Design review of a nanobody against GrdX

The starting design was a 124-residue nanobody (VHH) that sat with its CDR2 and CDR3 against a helix and neighboring loops of the GrdX protein from Oceanospirillales. All structures and all gains or losses in binding described here were computational predictions, untested by experiment.

Target sequence, possibly one domain of the protein: MNRNILIITNNPMVEAKLAAYNQQFCDNYEQVLLTVRDKIHGGAKLVTHPLSGSVKPGETPYRSVAIDDIEDDLDMQSLSMIESAIDRLYTMTRHGCRQYSQTVMDDFQLIDYNLLLTGLESVMSSKSCKA

Starting design: QVQLVESGGGLVQAGGSLRLSCAASRRLSSLKTMAWFRQAPGKEREFVAKILTNFGSTTYGDSVKGRFTISRDKGKNTVYLQMDSLKPEDTAVYYCAADDEYVVFLEAEYFDYWGQGTQVTVSS

Modelled complex:
Amino acid sequence: MNRNILIITNNPMVEAKLAAYNQQFCDNYEQVLLTVRDKIHGGAKLVTHPLSGSVKPGETPYRSVAIDDIEDDLDMQSLSMIESAIDRLYTMTRHGCRQYSQTVMDDFQLIDYNLLLTGLESVMSSKSCKA
Amino acid sequence: QVQLVESGGGLVQAGGSLRLSCAASRRLSSLKTMAWFRQAPGKEREFVAKILTNFGSTTYGDSVKGRFTISRDKGKNTVYLQMDSLKPEDTAVYYCAADDEYVVFLEAEYFDYWGQGTQVTVSS
């Protein structure tokens, strides 16, 4: 792996368990997505999908995204994916905030963490998004 | 196309134990959530237990917490429900359910795949 990986996250489990990666910790889900979008406009590219491994329902308080923090030309695929994720967030917000037990919150953190790992492993393997 | 086959149901005395199995026709790495629901005659289908199969996180319905344990065996593509301290109120058809995605919430509508069910009867 020869990418400049930056993890943008609001998930304390990711912060703690993936401390070996460069990270930008955000206060909330919206800030994560907007920060990723700003990075993409600056030429960064998504390494993991912001909607990868969908959670049902599409409501979650946690999101982690890995990017290649470079200054290349605008990647339209990355932009399209992050804009779709932001639109989904605003749809979730329209339905109102739910109060969640700590057990549910822990599950959300664990799912987000494992989705991020799966996305990172997928990029590191030679298996082909090209097939 | 996913097939889920439940087994292990039967008649048991109150206070007893029973273990249900759900064998899946697809790898548990691709069935990211598996769960048990139950339906007693004349009642709505009720959430029992859920497991996020890739990393083993479990969730239980309030009525079974502390008495039931969900687990998985990835090598056998099978999920289990260990039911201890059984009560007559546990009498129901138990259904295995699964989904391709991580399901955090407990409603049956979030699960795309279902087995045919296995009867559990707890006598007084």
């Amino acid at each position: 792996m020869n990418r400049n990986i930056l993890i943008i996250t609001n998930n304390p489990m990711v912060e703690a368990k993936l401390a070996a990666y460069n990270q930008q910790f955000c206060d909330n889900y919206e800030q994560v997505l907007l920060t990723v979008r700003d990075k993409i406009h600056g030429g960064a590219k998504l390494v993991t999908h912001p909607l990868s491994g969908s959670v049902k329902p599409g409501e979650t308080p946690y999101r982690s995204v890995a990017i290649d923090d470079i200054e290349d030309d605008l990647d339209m695929q990355s932009l399209s994916m992050i804009e779709s994720a932001i639109d989904r967030l605003y749809t979730m917000t329209r339905h109102g905030c739910r109060q969640y037990s700590q057990t549910v919150m822990d599950d959300f953190q664990l799912i987000d963490y494992n989705l991020l790992l799966t996305g990172l492993e997928s990029v590191m393997s030679s298996k082909s998004c090209k097939a | 196309q996913v097939q889920l086959v439940e087994s292990g149901g039967g008649l048991v005395q109150a206070g007893g134990s029973l273990r249900l199995s759900c064998a899946a026709s697809r790898r548990l790495s691709s069935l990211k959530t598996m769960a048990w629901f139950r339906q007693a005659p004349g009642k709505e289908r009720e959430f029992v237990a859920k497991i996020l199969t890739n990393f083993g996180s479990t969730t239980y319905g309030d009525s079974v917490k502390g008495r039931f344990t969900i687990s998985r065996d990835k090598g056998k593509n099978t999920v289990y429900l260990q039911m201890d301290s059984l009560k007559p109120e546990d009498t129901a058809v138990y259904y295995c359910a699964a989904d391709d995605e991580y399901v955090v919430f407990l409603e049956a509508e979030y699960f795309d795949y279902w087995g045919q069910g296995t009867q559990v009867t707890v006598s007084s």

Residues are numbered sequentially along each chain, without an antibody scheme. In CDR2, L52 touched target I111, F55 lay across target L110, I111 and N114, and S57 hydrogen-bonded to target D107. CDR3 gathered around target K56, which formed salt bridges with binder D99 and D112 and hydrogen bonds with the backbone of binder Y102, V104 and Y110. Binder V104 also rested against the target's own V104 and F108, while binder F105 met target P57, R98 and Y100. Each candidate was made by editing the current lead, meaning the best binder so far, and was compared with it.

1. V104H was disfavored by the calculation. The valine had bonded through its backbone to target K56 and leaned on target V104 and F108, whereas the histidine variant could not be placed reliably. A larger, more polar ring probably suited that hydrophobic patch poorly.

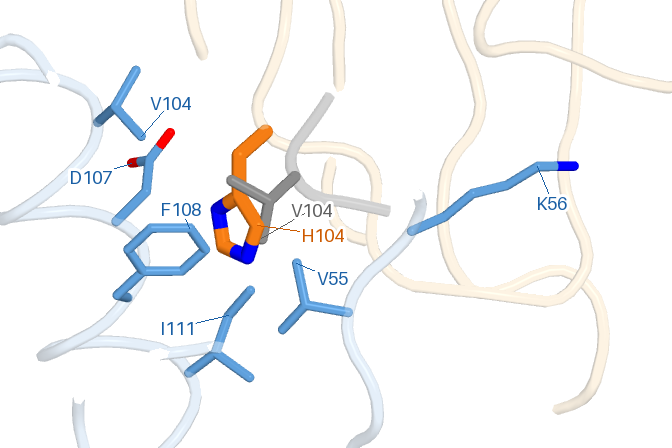
V104H near target K56, V104 and F108, with the old side chain in gray, the new one in orange and target residues in blue. Only one of the repeated predictions is pictured each time, with dashes for its possible hydrogen bonds; only those that persist from model to model count as bonds in the text.

2. The calculation favored V104P, which became the current lead. Proline, having no amide hydrogen, gave up the backbone bond to target K56 and settled against target D107, F108 and I111. Binder S57 also lost its hydrogen bond to target D107. A snug fit to the helix, or a stiffer loop, may have outweighed these losses.

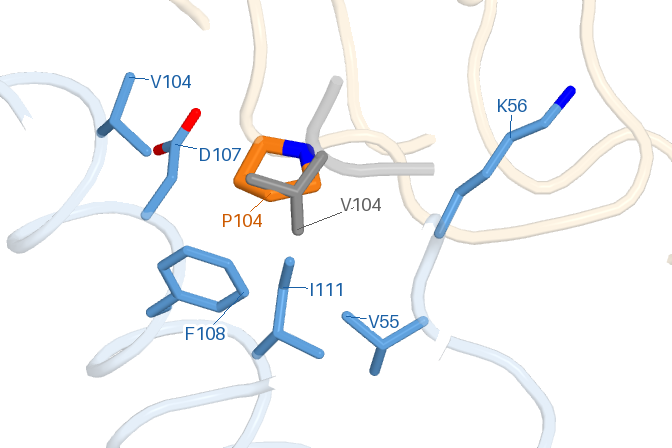
V104P with target K56, D107, F108 and I111.

3. L52F + Y102D + P104I was disfavored. Binder F52 reached target D107 and L110 as well as I111, and I104 restored the backbone bond to target K56, but D102 lacked the tyrosine's backbone bond to target S54. A carboxylate beside hydrophobic target I111 may have been costly, as may the loss of proline, though neither was tested alone.

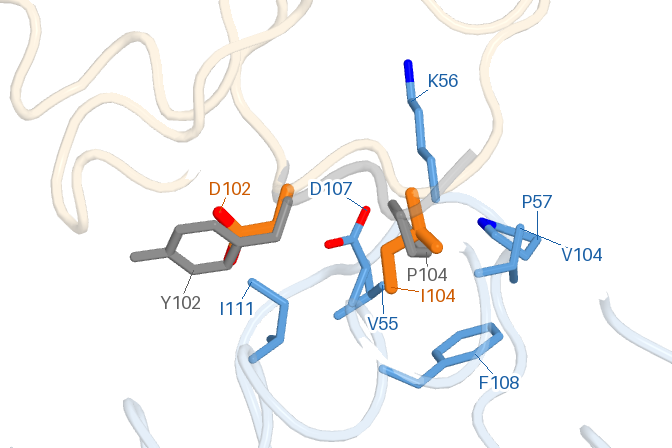
P104I + Y102D with target V55, K56, F108 and I111.

4. Y102I was strongly disfavored by the calculation. The tyrosine had paired its backbone with target S54 and K56 while touching target I111, linking the loop and the helix. No dependable pose emerged with isoleucine, which suggested that hydrophobicity alone could not replace the aromatic side chain.

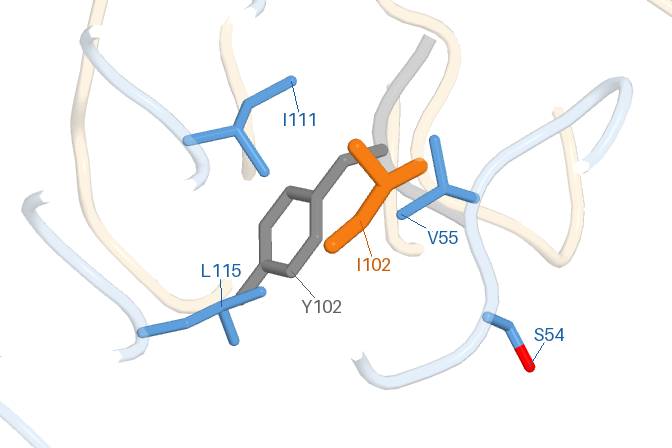
Y102I with target S54, V55, I111 and L115.

5. The calculation strongly disfavored D99W + Y102W + D112Q. These edits removed the aspartates that had formed salt bridges with target K56 and enlarged the ring at binder position 102. Lost charge pairing was a plausible cause, but the complex was too uncertain to inspect and the edits could not be separated.

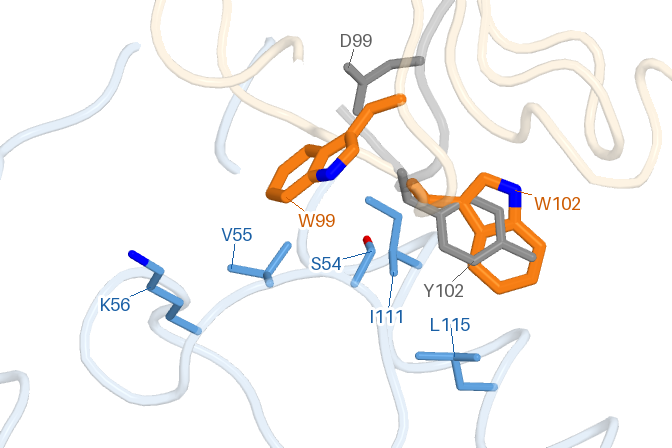
Y102W + D99W with target S54, K56, I111 and L115.

6. F55D was strongly disfavored. In the current lead, the phenylalanine lay against target I111, N114 and L115; with aspartate, no reliable placement was found. This largely hydrophobic stretch of helix probably offered little to repay stripping water from a charged group.

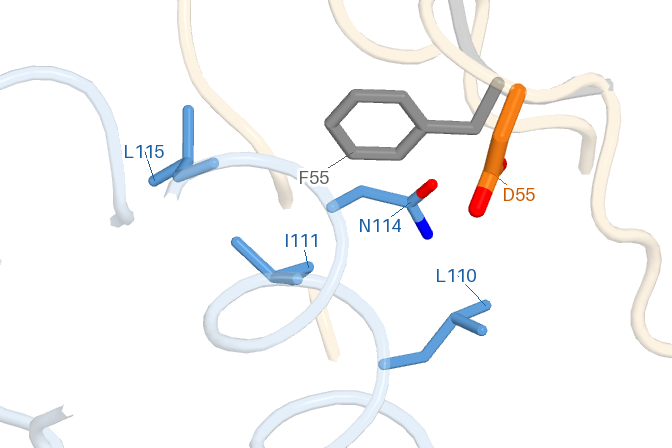
F55D laid onto the earlier design's pose, with target L110, I111, N114 and L115.

7. With E101K, the calculation showed essentially no preference. Lysine kept the glutamate's contacts with target S54 and K56 and added V55. That a charge reversal beside target K56 mattered so little suggested that this position supplied no important charge pairing. The edit was not kept.

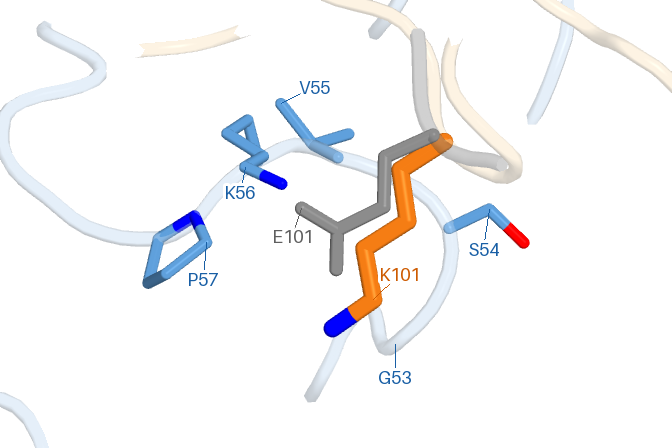
E101K with target S54, V55 and K56.

8. L52F on its own was favored and carried forward. Leucine had reached only target I111, while phenylalanine also covered target D107 and L110. The broader surface apparently outweighed the contacts lost between binder S57 and target L110 and between binder P104 and target D107. This also pointed to the other edits as the likely burden in candidate 3.

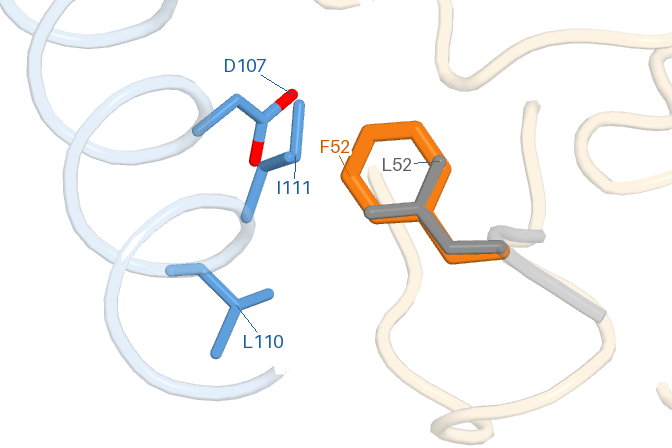
L52F with target D107, L110 and I111.

9. The calculation favored F55L + F105I + F111Y, and all three entered the current lead. Binder L55 traded target I111 for L110 and kept N114. Binder I105 stayed against target P57 and Y100 and traded target V104 for F108. Binder position 111 had no lasting contact before or after, while binder T59 gained a hydrogen bond to target D107. The smaller hydrophobic side chains may have fitted more closely, but no single edit could be credited.

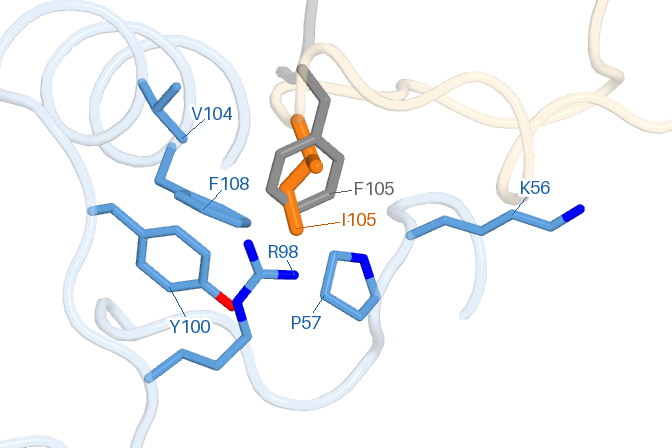
F105I with target P57, Y100, V104 and F108.

10. N54I was neither favored nor disfavored, and was left out. Neither side chain held a steady contact with the target, consistent with a position outside the interface. New contacts elsewhere, including a hydrogen bond from binder Y110 to target R98, brought no clear predicted benefit.

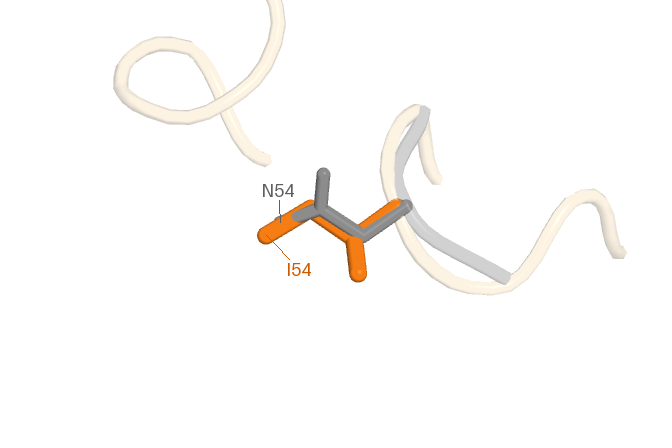
N54I, with no target residue close enough to be drawn.

11. E101G + P104V + I105L was disfavored by the calculation. Glycine only grazed target S54, where glutamate had lain along S54, V55 and K56. Valine recovered the backbone bond to target K56, and leucine contacted target V104 in place of F108. Undoing the previously favored proline probably contributed, although the other edits may also have carried a cost.

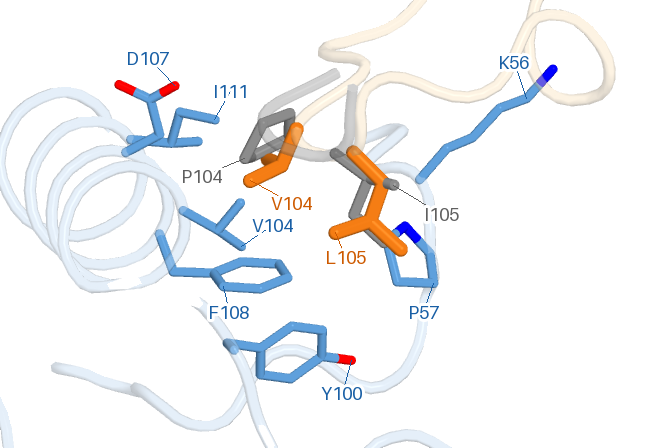
P104V + I105L with target K56, P57, Y100, V104 and F108.

12. E101S left the prediction about unchanged, and the current lead stood. Serine kept the contacts with target S54, V55 and K56. As with lysine, the result implied that binder position 101 needed neither the length nor the charge of glutamate.

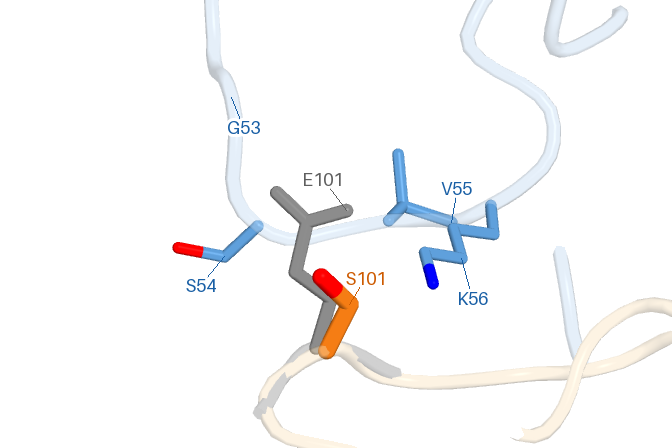
E101S with target G53, S54, V55 and K56.

13. E101S + L106P + Y110K was favored by the calculation and became the current lead. Where binder Y110 had rested on target P57, K110 formed a salt bridge with target E59 and a backbone hydrogen bond to target K56, despite lying near the like charge of target R98. Binder S101 retained only target V55, P106 just brushed target V104, and Y102 lost its backbone bond to target K56. Since E101S alone had been neutral, the new charge pair or a proline-stiffened loop seemed the likelier explanation, though neither was isolated.

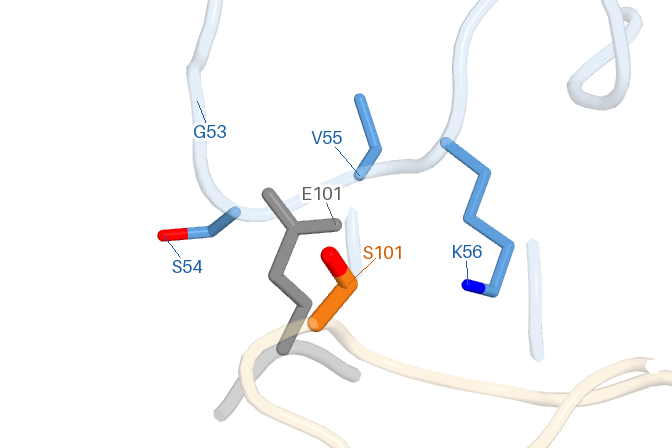
E101S beside the target loop from G53 to K56.

14. The calculation strongly disfavored I105W. Tryptophan kept target Y100 and F108 but met target K56 and G58 instead of E59. Binder K110 meanwhile lost both its salt bridge to target E59 and its backbone bond to target K56. The bulky ring appeared to disturb its neighbors' interactions.

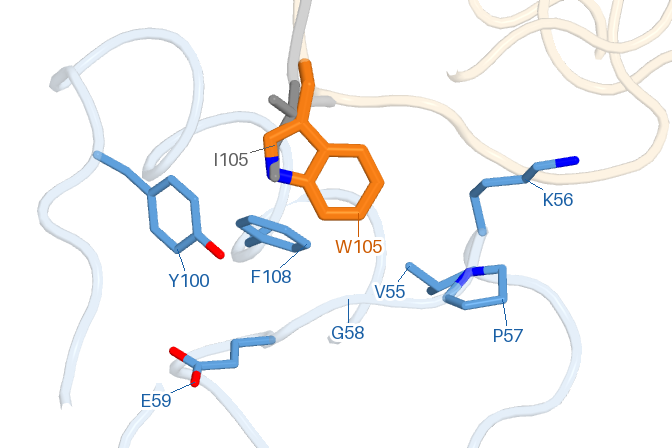
I105W with target K56, G58, E59, Y100 and F108.

15. D99Y was strongly disfavored. The aspartate's salt bridge with target K56 disappeared, and tyrosine found no stable contact in its place. This single edit supported the idea that lost charge pairing had contributed to the result of candidate 5.

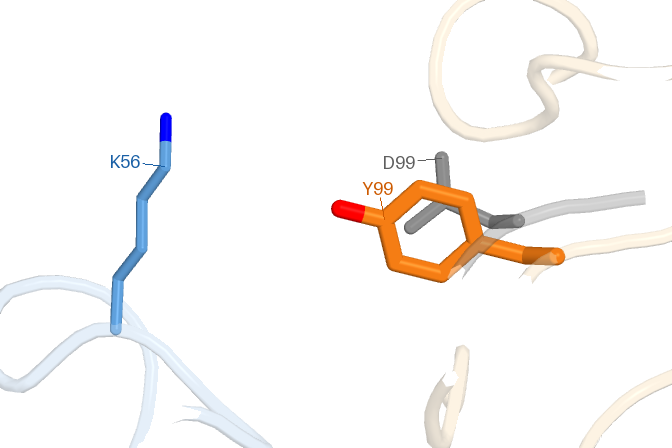
D99Y with target K56.

16. The calculation disfavored P104V + I105L + K110Y. Valine regained the backbone bond to target K56 but lacked proline's contacts with target D107 and I111. Leucine lost target E59 and F108 in exchange for P57 and V104, and tyrosine could not keep the salt bridge to target E59. Added contacts around target K56 evidently did not compensate, although each edit's share remained unknown.

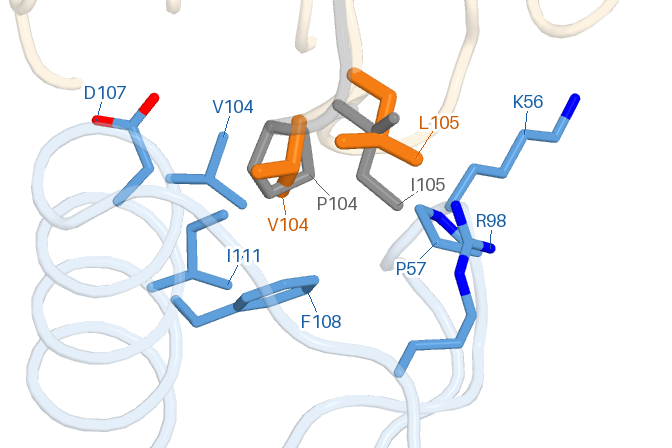
P104V + I105L with target K56, P57, D107, F108 and I111.

17. D99T was disfavored by the calculation. Threonine made no lasting target contact, so the salt bridge to target K56 was lost, and binder K110's backbone bond to that lysine went too. Because a small polar replacement also fell short, the charge itself probably mattered, and bulk may have explained the larger penalty with tyrosine.

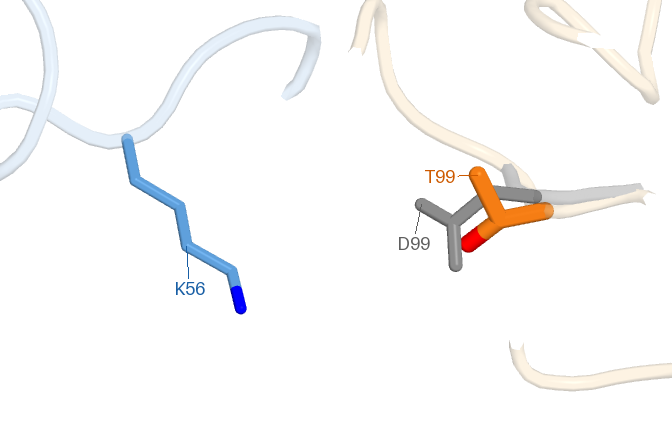
D99T with target K56.

18. For E107W, the calculation was essentially indifferent, and the edit was not adopted. The glutamate's salt bridge with target R98 gave way to a glancing contact from tryptophan. The contacts did not explain why this cost so little, though salt bridges exposed to water often contribute weakly.

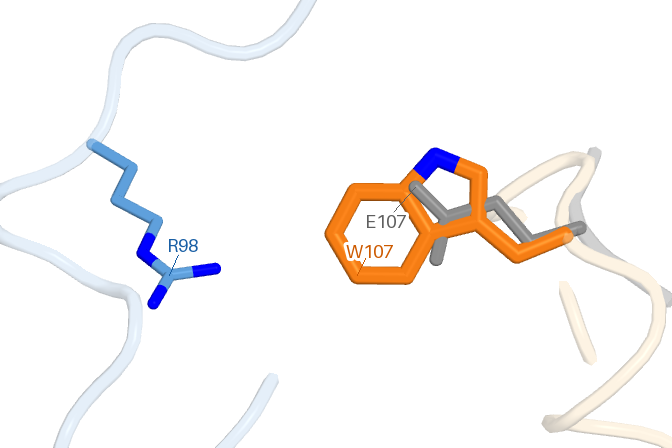
E107W with target R98.

The best design overall was candidate 13, which the calculation strongly favored over the start and modelled with a confident interface. It carried L52F + F55L + E101S + V104P + F105I + L106P + Y110K + F111Y.

Final design: QVQLVESGGGLVQAGGSLRLSCAASRRLSSLKTMAWFRQAPGKEREFVAKIFTNLGSTTYGDSVKGRFTISRDKGKNTVYLQMDSLKPEDTAVYYCAADDSYVPIPEAEKYDYWGQGTQVTVSS

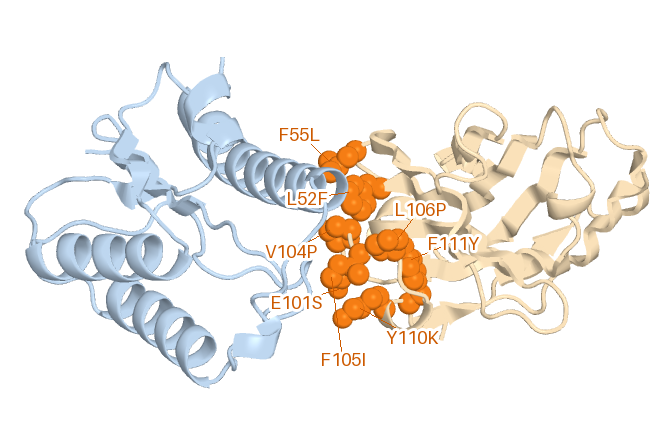
The whole final complex, with the target in pale blue, the binder in pale orange and the side chains that differ from the start as orange spheres.

The predictions favored a binder that covered the target helix with hydrophobic side chains and met the adjacent loop with complementary charges. On the helix, the best-supported choices were phenylalanine at binder position 52, against target D107 and I111, and proline at binder position 104, against target D107, F108 and I111. Leucine at binder position 55 and isoleucine at 105 completed that surface, although they were favored only as part of a group. On the loop, the calculation preferred aspartate at binder position 99 to pair with target K56, and tyrosine at 102 to span target S54 and I111. Lysine at binder position 110, facing target E59, belonged to the favored arrangement but was never tested alone.

Binder positions 54, 101 and 107 tolerated the single edits tried there. The predictions argued against removing the charge at binder position 99, placing aspartate at 55, replacing the tyrosine at 102, or introducing histidine at 104 or tryptophan at 105. They also gave no support to trading the proline at 104 for a backbone hydrogen bond to target K56, since every candidate that restored that bond was disfavored.